Archaeal large ribosomal subunit protein uL13 poses a problem of mixed chemistry: at this site, hydrophobic side chains lie among acidic and basic ones, many on loops. A binder, here a nanobody, has to cover the greasy patches while accommodating the charges beside them. All structures and changes in binding described here are computed, and none is measured.

Target sequence: MKVALMSEQSITVFDADGMIAGRLAAKMAKAALMGNHVVVVNVEKAIITGDRRTVIDAYKTKREIRNSANPTKGPFHEKRPDRMFRRMVRGMLPWSTPRARAAYKRVRVFIGVPGEFAGNEKTVLEDSRYRSPRRKHVTMGDLSHELGWTGLEVA

Starting nanobody: EVQLVESGGGLVQPGGSLRLSCAASGFIFDWFFMSWVRQAPGKGLEWVATITGGGRYTDYVDSVKGRFTISRDNAKKSLYLQMNSLRAEDTAVYYCARGGSYGDYFDYRGQGTLVTVSS

Predicted structure:
Amino acid sequence: MKVALMSEQSITVFDADGMIAGRLAAKMAKAALMGNHVVVVNVEKAIITGDRRTVIDAYKTKREIRNSANPTKGPFHEKRPDRMFRRMVRGMLPWSTPRARAAYKRVRVFIGVPGEFAGNEKTVLEDSRYRSPRRKHVTMGDLSHELGWTGLEVA
Amino acid sequence: EVQLVESGGGLVQPGGSLRLSCAASGFIFDWFFMSWVRQAPGKGLEWVATITGGGRYTDYVDSVKGRFTISRDNAKKSLYLQMNSLRAEDTAVYYCARGGSYGDYFDYRGQGTLVTVSS
Repeated sequence: MKVALMSEQSITVFDADGMIAGRLAAKMAKAALMGNHVVVVNVEKAIITGDRRTVIDAYKTKREIRNSANPTKGPFHEKRPDRMFRRMVRGMLPWSTPRARAAYKRVRVFIGVPGEFAGNEKTVLEDSRYRSPRRKHVTMGDLSHELGWTGLEVA
Repeated sequence: EVQLVESGGGLVQPGGSLRLSCAASGFIFDWFFMSWVRQAPGKGLEWVATITGGGRYTDYVDSVKGRFTISRDNAKKSLYLQMNSLRAEDTAVYYCARGGSYGDYFDYRGQGTLVTVSS
């Protein structure tokens, strides 16, 4: 099967603002496995449910875990919200298969909205939406900052 | 440090309108849900409205649905509350708060702006 047949499929742009990151990531993994090219924008505005301090501490603990038995499987290092989210998508793919590895290549994730997608219609997945803005949560931007990502200076 | 400065309060007749503003500084504004809460004389804090970081989703207490509109301008780091069809029971000090939970309302809010609805 030639890769060129896949490269001409339309790209669907998804808006992560107000979305539960884990639910959105599962939807992106499924769409990518079906052969779709997906782009996720505004990923820093996606959320992780739970108490802010508890979530941040859990991520900090992950970063301190070492795997001396298999040094190629070191601690979780991603600080950037786009890379953290893309890694969540990877975690939802059946990685032992070439199909899953190909699907992962079809997933692109961005902080903010890049210029090349500024004119695209942005799809909102209502079943991934955070329905109770008053409940405890942390955005991926806030989490990334607490993990040490300095972010670029925002004009 | 987080700073939130509310403005736009005043005296208005029942059925009138006001627009509240909140200027935010000391944090990356887009990364946080923002809320309006209010405190009537002698009463506790009441949640009024919340908006997501990008502004896509809003939620309101039932008593203000259809009359109040929360909005934000992330370029200006500003939060707004458009209040229409005001009633005497809307009389309160209105606070801009960072976040969407009760802990956030006590920890990250401004000094407030007074709205009085009276004939």

Numbering runs sequentially along each chain, with no antibody scheme, and every replacement is in the binder. At the start, CDR1 lies against target G141, D142 and H145, while CDR2 covers target D15, D17, G18 and M19.

Round 1 tries W31T in CDR1. The tryptophan rests on target G141, H145 and W149, with a backbone hydrogen bond to T139. The variant outperforms the start in silico and becomes the running best. T31 keeps that bond and touches target E44 and G141. Binder F27 gains a backbone bond to target A155 and binder I28 reaches target H145, while binder D59 loses its packing against target P133. The smaller residue probably lets the loop settle closer.

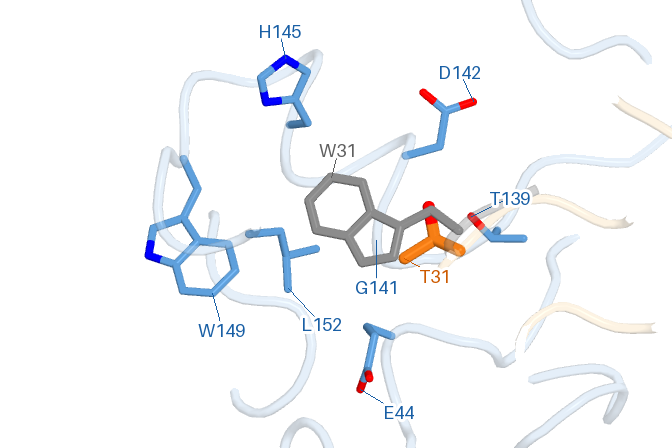
W31T near target E44, T139, G141 and H145, with the old side chain gray, the new one orange and target residues blue. Here and below, any dashes link polar atoms that lie close in one sampled model; the text goes by what most predictions agree on, which may be fewer bonds.

In round 2, I28Q replaces a CDR1 isoleucine nestled among target H145, L152, E153 and V154. It comes out far behind in the prediction. No reliable pose emerges, which suggests that a polar amide suits this largely hydrophobic patch poorly.

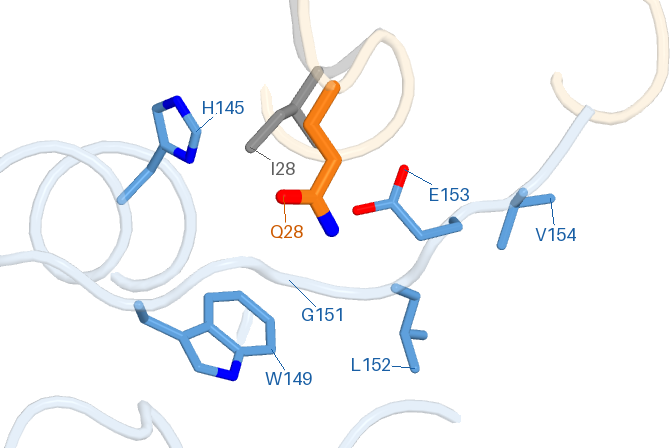
I28Q among target H145, L152, E153 and V154.

Round 3 tests F27S, where the CDR1 backbone pairs with that of target A155. Serine underperforms heavily in silico. The complex is left uncertain; perhaps a bulky side chain helps hold this backbone in place.

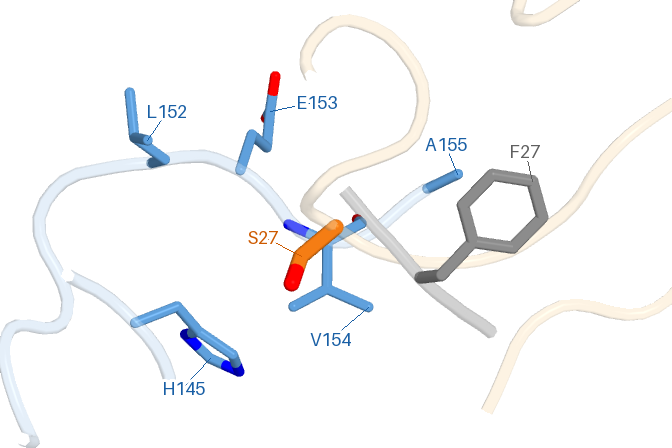
F27S laid onto the earlier design's pose, near target V154 and A155.

Round 4 moves to CDR3 with S101M, at a serine that grazes target R134 and K136. The prediction puts it behind the running best. Methionine finds no lasting contact. Binder Y105 gains a hydrogen bond to the target H137 backbone, but binder D104 approaches target D51, and that repulsion may outweigh the gain.

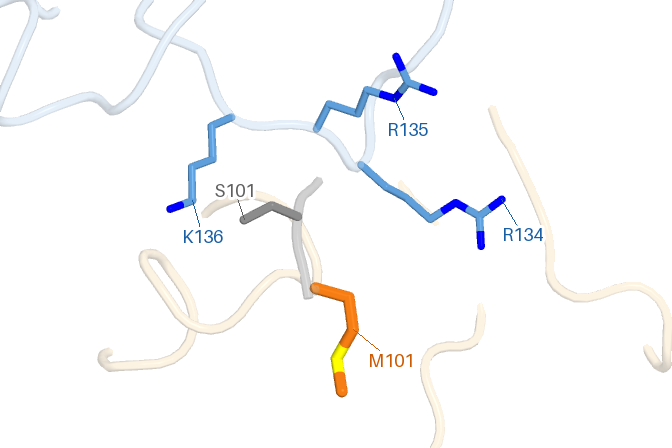
S101M beside target R134, R135 and K136.

Y57R, in round 5, replaces a CDR2 tyrosine lying against target M19 and R129. The result is about level in silico, so tyrosine stays. Arginine still touches R129, despite their like charges, but no longer M19. These contacts do not explain why it costs so little.

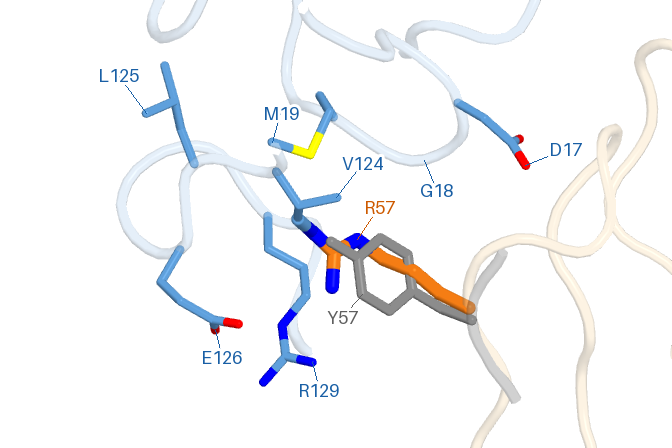
Y57R near target M19 and R129.

Round 6 tries F27I at the residue bonded to the target A155 backbone. It roughly ties in the prediction and is not kept. That bond survives, although binder I28 loses target E153 and binder T31 its backbone bond to target T139. An aliphatic group can apparently stand in for the ring.

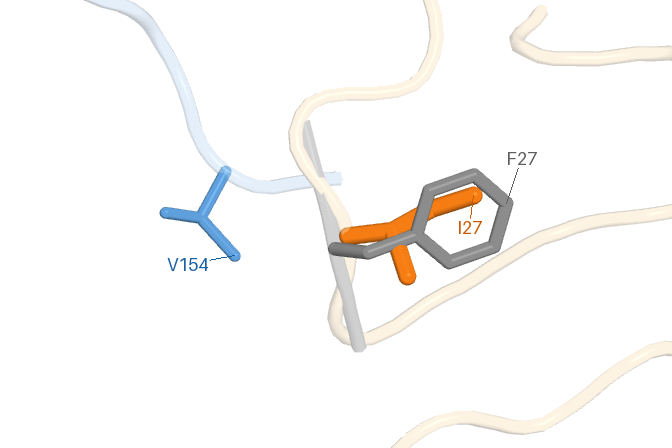
F27I beside target V154.

Round 7 makes R56I in CDR2. The arginine forms a salt bridge with target D15, touches V124 and bonds to D17 through its backbone. Isoleucine comes out ahead in the prediction, making W31T+R56I the running best. It keeps the backbone bond and lies against target D15, D17 and V124. Binder F33 gains target G18, while binder D30 nears the like-charged target E153. Binder I28 loses E153, and binder T31 its backbone bond to target T139. Compact packing may be worth more here than a salt bridge that must compete with water.

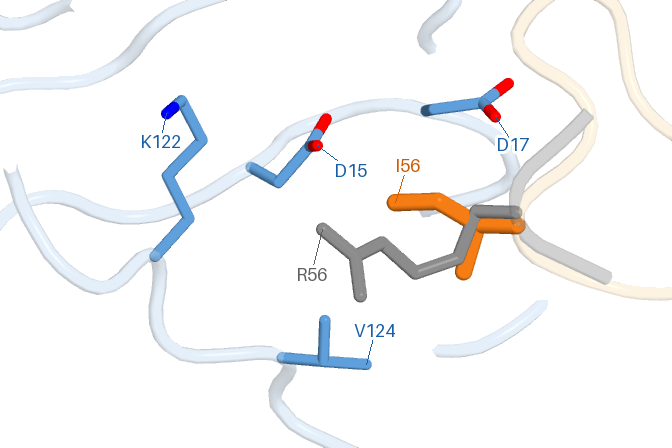
R56I against target D15, D17 and V124.

In round 8, T52H alters a CDR2 threonine that hydrogen-bonds to target D17 and touches G18. It underperforms by a wide margin in silico. The binder cannot be placed with confidence, plausibly because an imidazole is too large for this close fit.

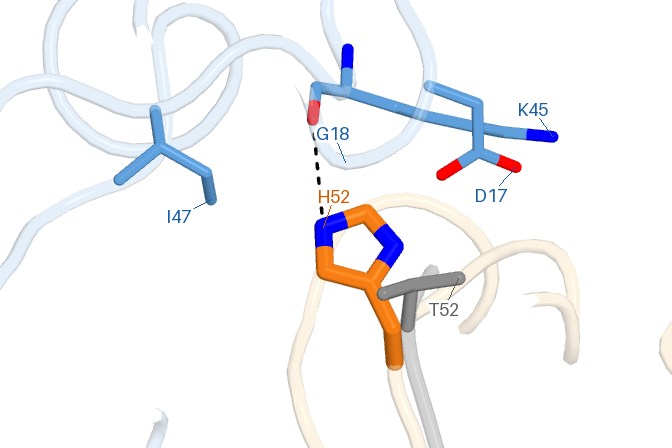
T52H near target D17 and G18.

Round 9 puts F27Q at the backbone pairing with target A155. The variant falls far behind in the prediction. Glutamine only brushes target H145, T150 and A155, and the pairing is gone. Binder I28 leaves target L152 and V154 for W149, while binder D30 shifts from target E153 toward E44 and K45. Taken with serine and isoleucine, this suggests that the loop needs a hydrophobic residue at 27 to sit properly.

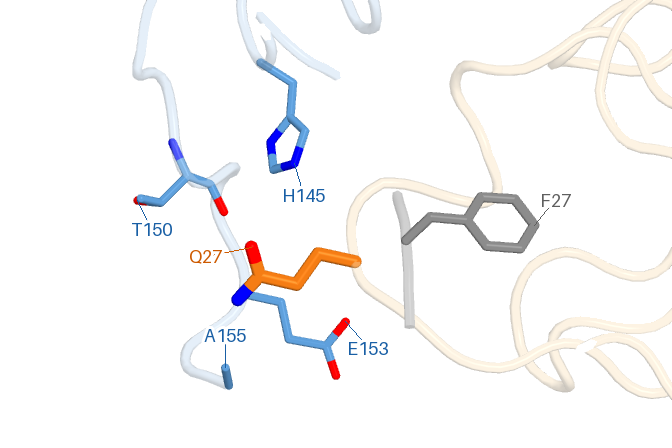
F27Q with the old binder laid onto the new pose, near target H145, T150 and A155.

Round 10, T31W, restores tryptophan where threonine touches target E44 and G141 and hydrogen-bonds to T139. It strongly underperforms the running best in silico. The indole regains target H145 and W149, and binder I28 regains target E153, but I28 loses H145 and binder F27 its bond to target A155. This mirrors round 1: the large ring seems to make contacts at its neighbors' expense.

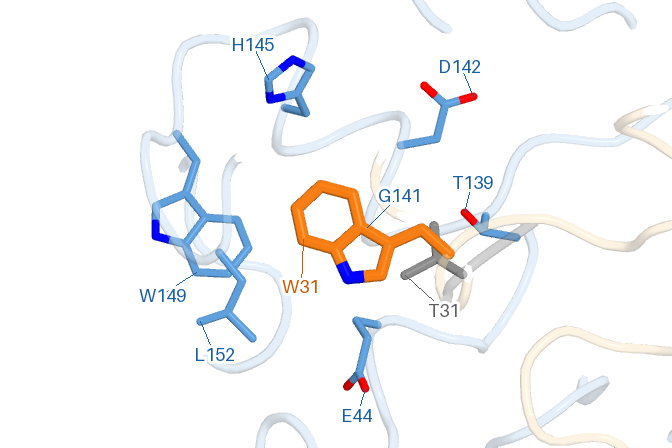
T31W near target G141, H145 and W149.

G54W, in round 11, adds a side chain to a CDR2 glycine whose backbone bonds to target D17. The prediction leaves it far behind. With no dependable pose, crowding of the turn around D17 is only a likely explanation.

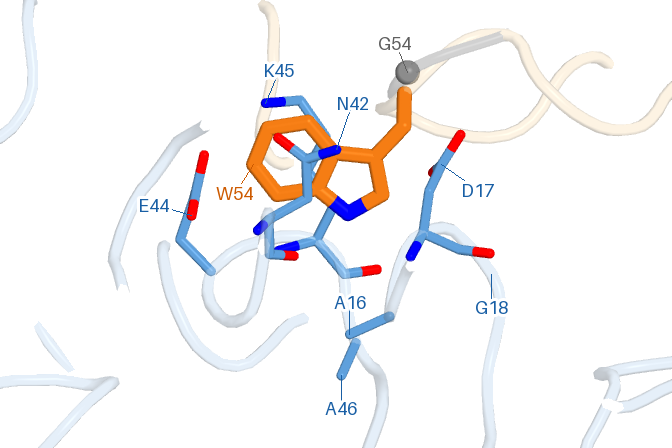
G54W laid onto the earlier design's pose, near target D17, N42 and K45.

Round 12 tests D30W, at a CDR1 aspartate close to the like charge of target E153. The replacement underperforms sharply in silico. No clear binding mode remains. Any relief of repulsion may be overwhelmed by bulk, or aspartate may help shape the loop.

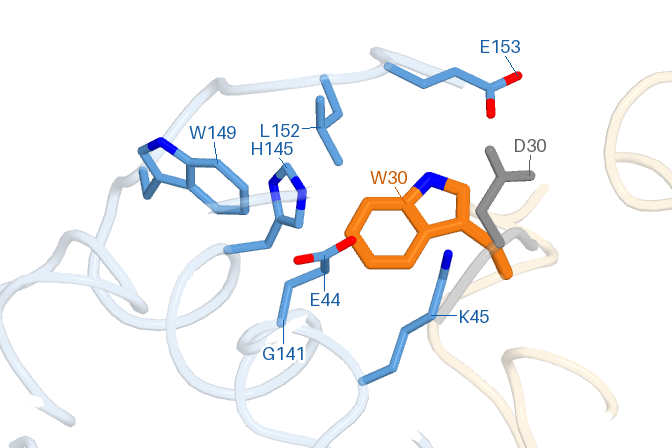
D30W among target E44, K45 and E153.

In round 13, F33H changes a CDR1 ring seated against target G18, I47, Y130 and H137. Histidine comes out far behind in the prediction. Its placement is unresolved, but a smaller, more polar ring would be expected to fill this hydrophobic seat less well.

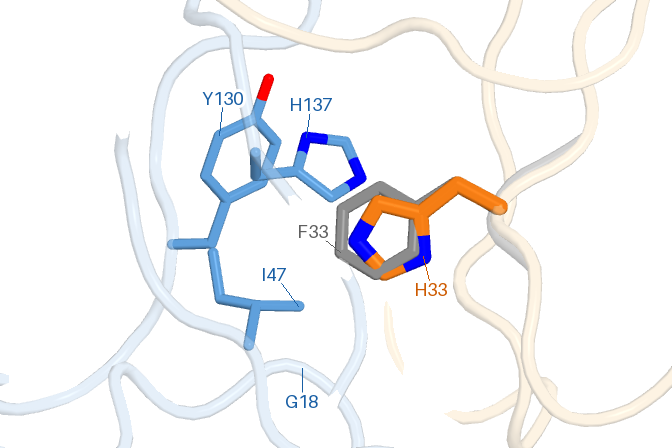
F33H laid onto the earlier design's pose, with target G18, I47, Y130 and H137.

Round 14 tries Y57E, with the tyrosine now touching target M19, V124 and R129. In silico it underperforms greatly. Although glutamate could in principle pair with R129, no trustworthy pose results. Since arginine is tolerated, losing the ring seems insufficient as a cause; repulsion from target D17 and E126 may contribute.

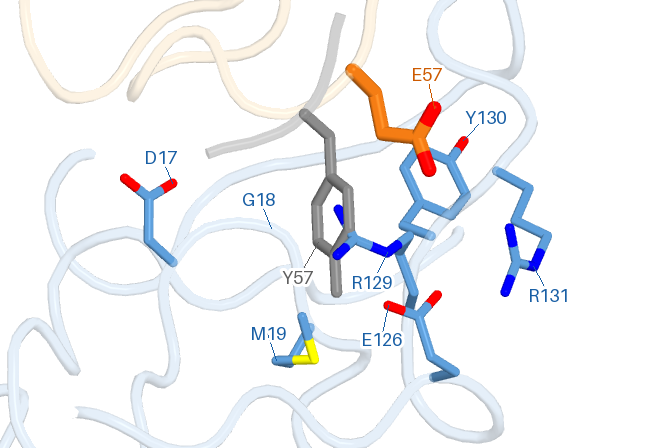
Y57E near target D17, M19, E126 and R129.

Round 15, Y57F, removes just the hydroxyl from that same ring on target M19, V124 and R129. It outperforms the running best in silico and is carried forward. Phenylalanine retains those contacts and adds target G18, perhaps sitting more snugly without a hydroxyl to desolvate.

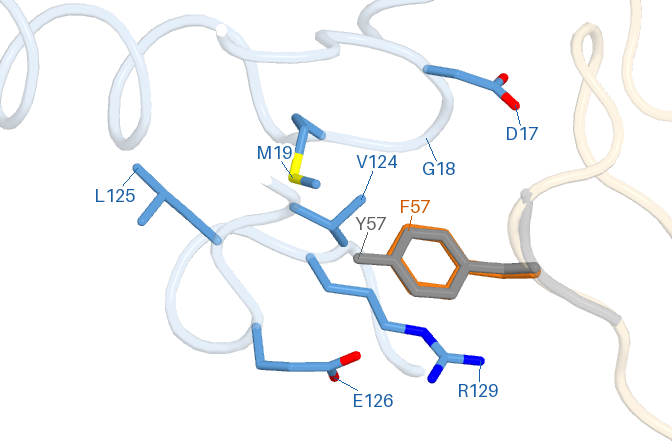
Y57F against target G18, M19, V124 and R129.

In round 16, D59R reverses the charge of a CDR2 residue that only skims target P133. It lands far behind in the prediction. No convincing complex forms, possibly because target R131 and R134 repel another arginine.

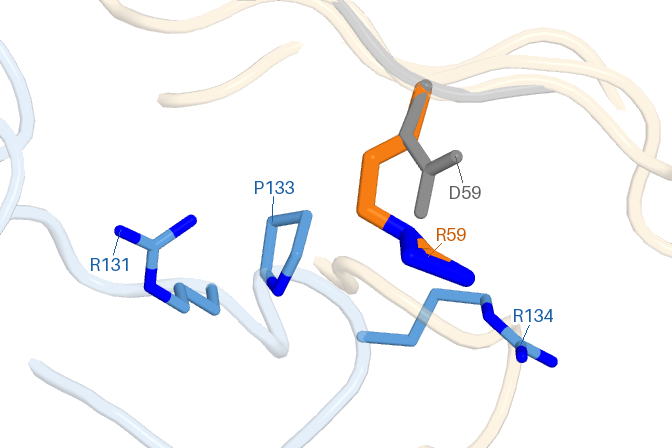
D59R laid onto the earlier design's pose, near target R131, P133 and R134.

Round 17 tests G54I at the glycine whose backbone binds target D17. Isoleucine underperforms severely in silico. As with tryptophan, the pose is uncertain, suggesting that the turn needs glycine's small size or backbone freedom.

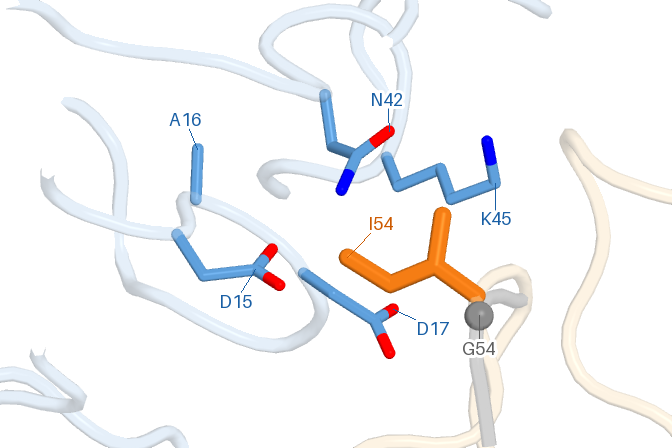
G54I laid onto the earlier design's pose, near target D15, D17 and N42.

F32H, in round 18, replaces a CDR1 phenylalanine resting on target D142. It comes out behind in the prediction. Histidine touches the same residue, so the contacts leave the loss unexplained.

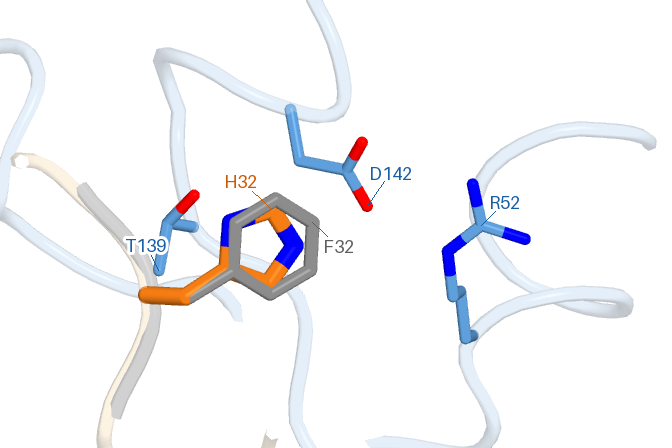
F32H near target R52, T139 and D142.

The best design overall is W31T+R56I+Y57F, which far outperforms the start in silico and has a confidently predicted interface.

Final sequence: EVQLVESGGGLVQPGGSLRLSCAASGFIFDTFFMSWVRQAPGKGLEWVATITGGGIFTDYVDSVKGRFTISRDNAKKSLYLQMNSLRAEDTAVYYCARGGSYGDYFDYRGQGTLVTVSS

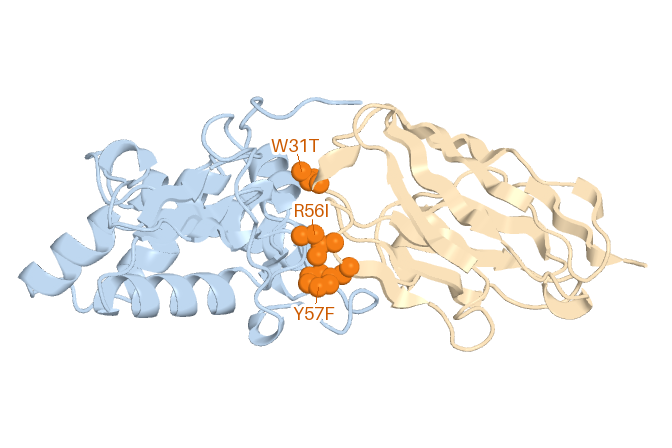
The whole final complex, with the target pale blue, the binder pale orange and side chains that differ from the start as orange spheres.

The predictions favor an interface carried by CDR1 and CDR2. In CDR1 they prefer phenylalanine or isoleucine at 27, its backbone paired with target A155, and isoleucine at 28 against target H145, L152 and V154. A compact threonine suits 31, and phenylalanine suits both 32, on target D142, and 33, against target I47, Y130 and H137. In CDR2 they favor T52 and the glycine turn at 53 to 55, hydrogen-bonded around target D17, followed by nonpolar I56 and F57 over target V124 and M19.

They disfavor the polar replacements tried at binder positions 27, 28, 32 and 33, added bulk at 30, 31, 52 and 54, glutamate at 57 and arginine at 59. For all the charges on this surface, the gains in predicted binding come from trimming side chains while preserving hydrophobic packing and the hydrogen bonds around target D17.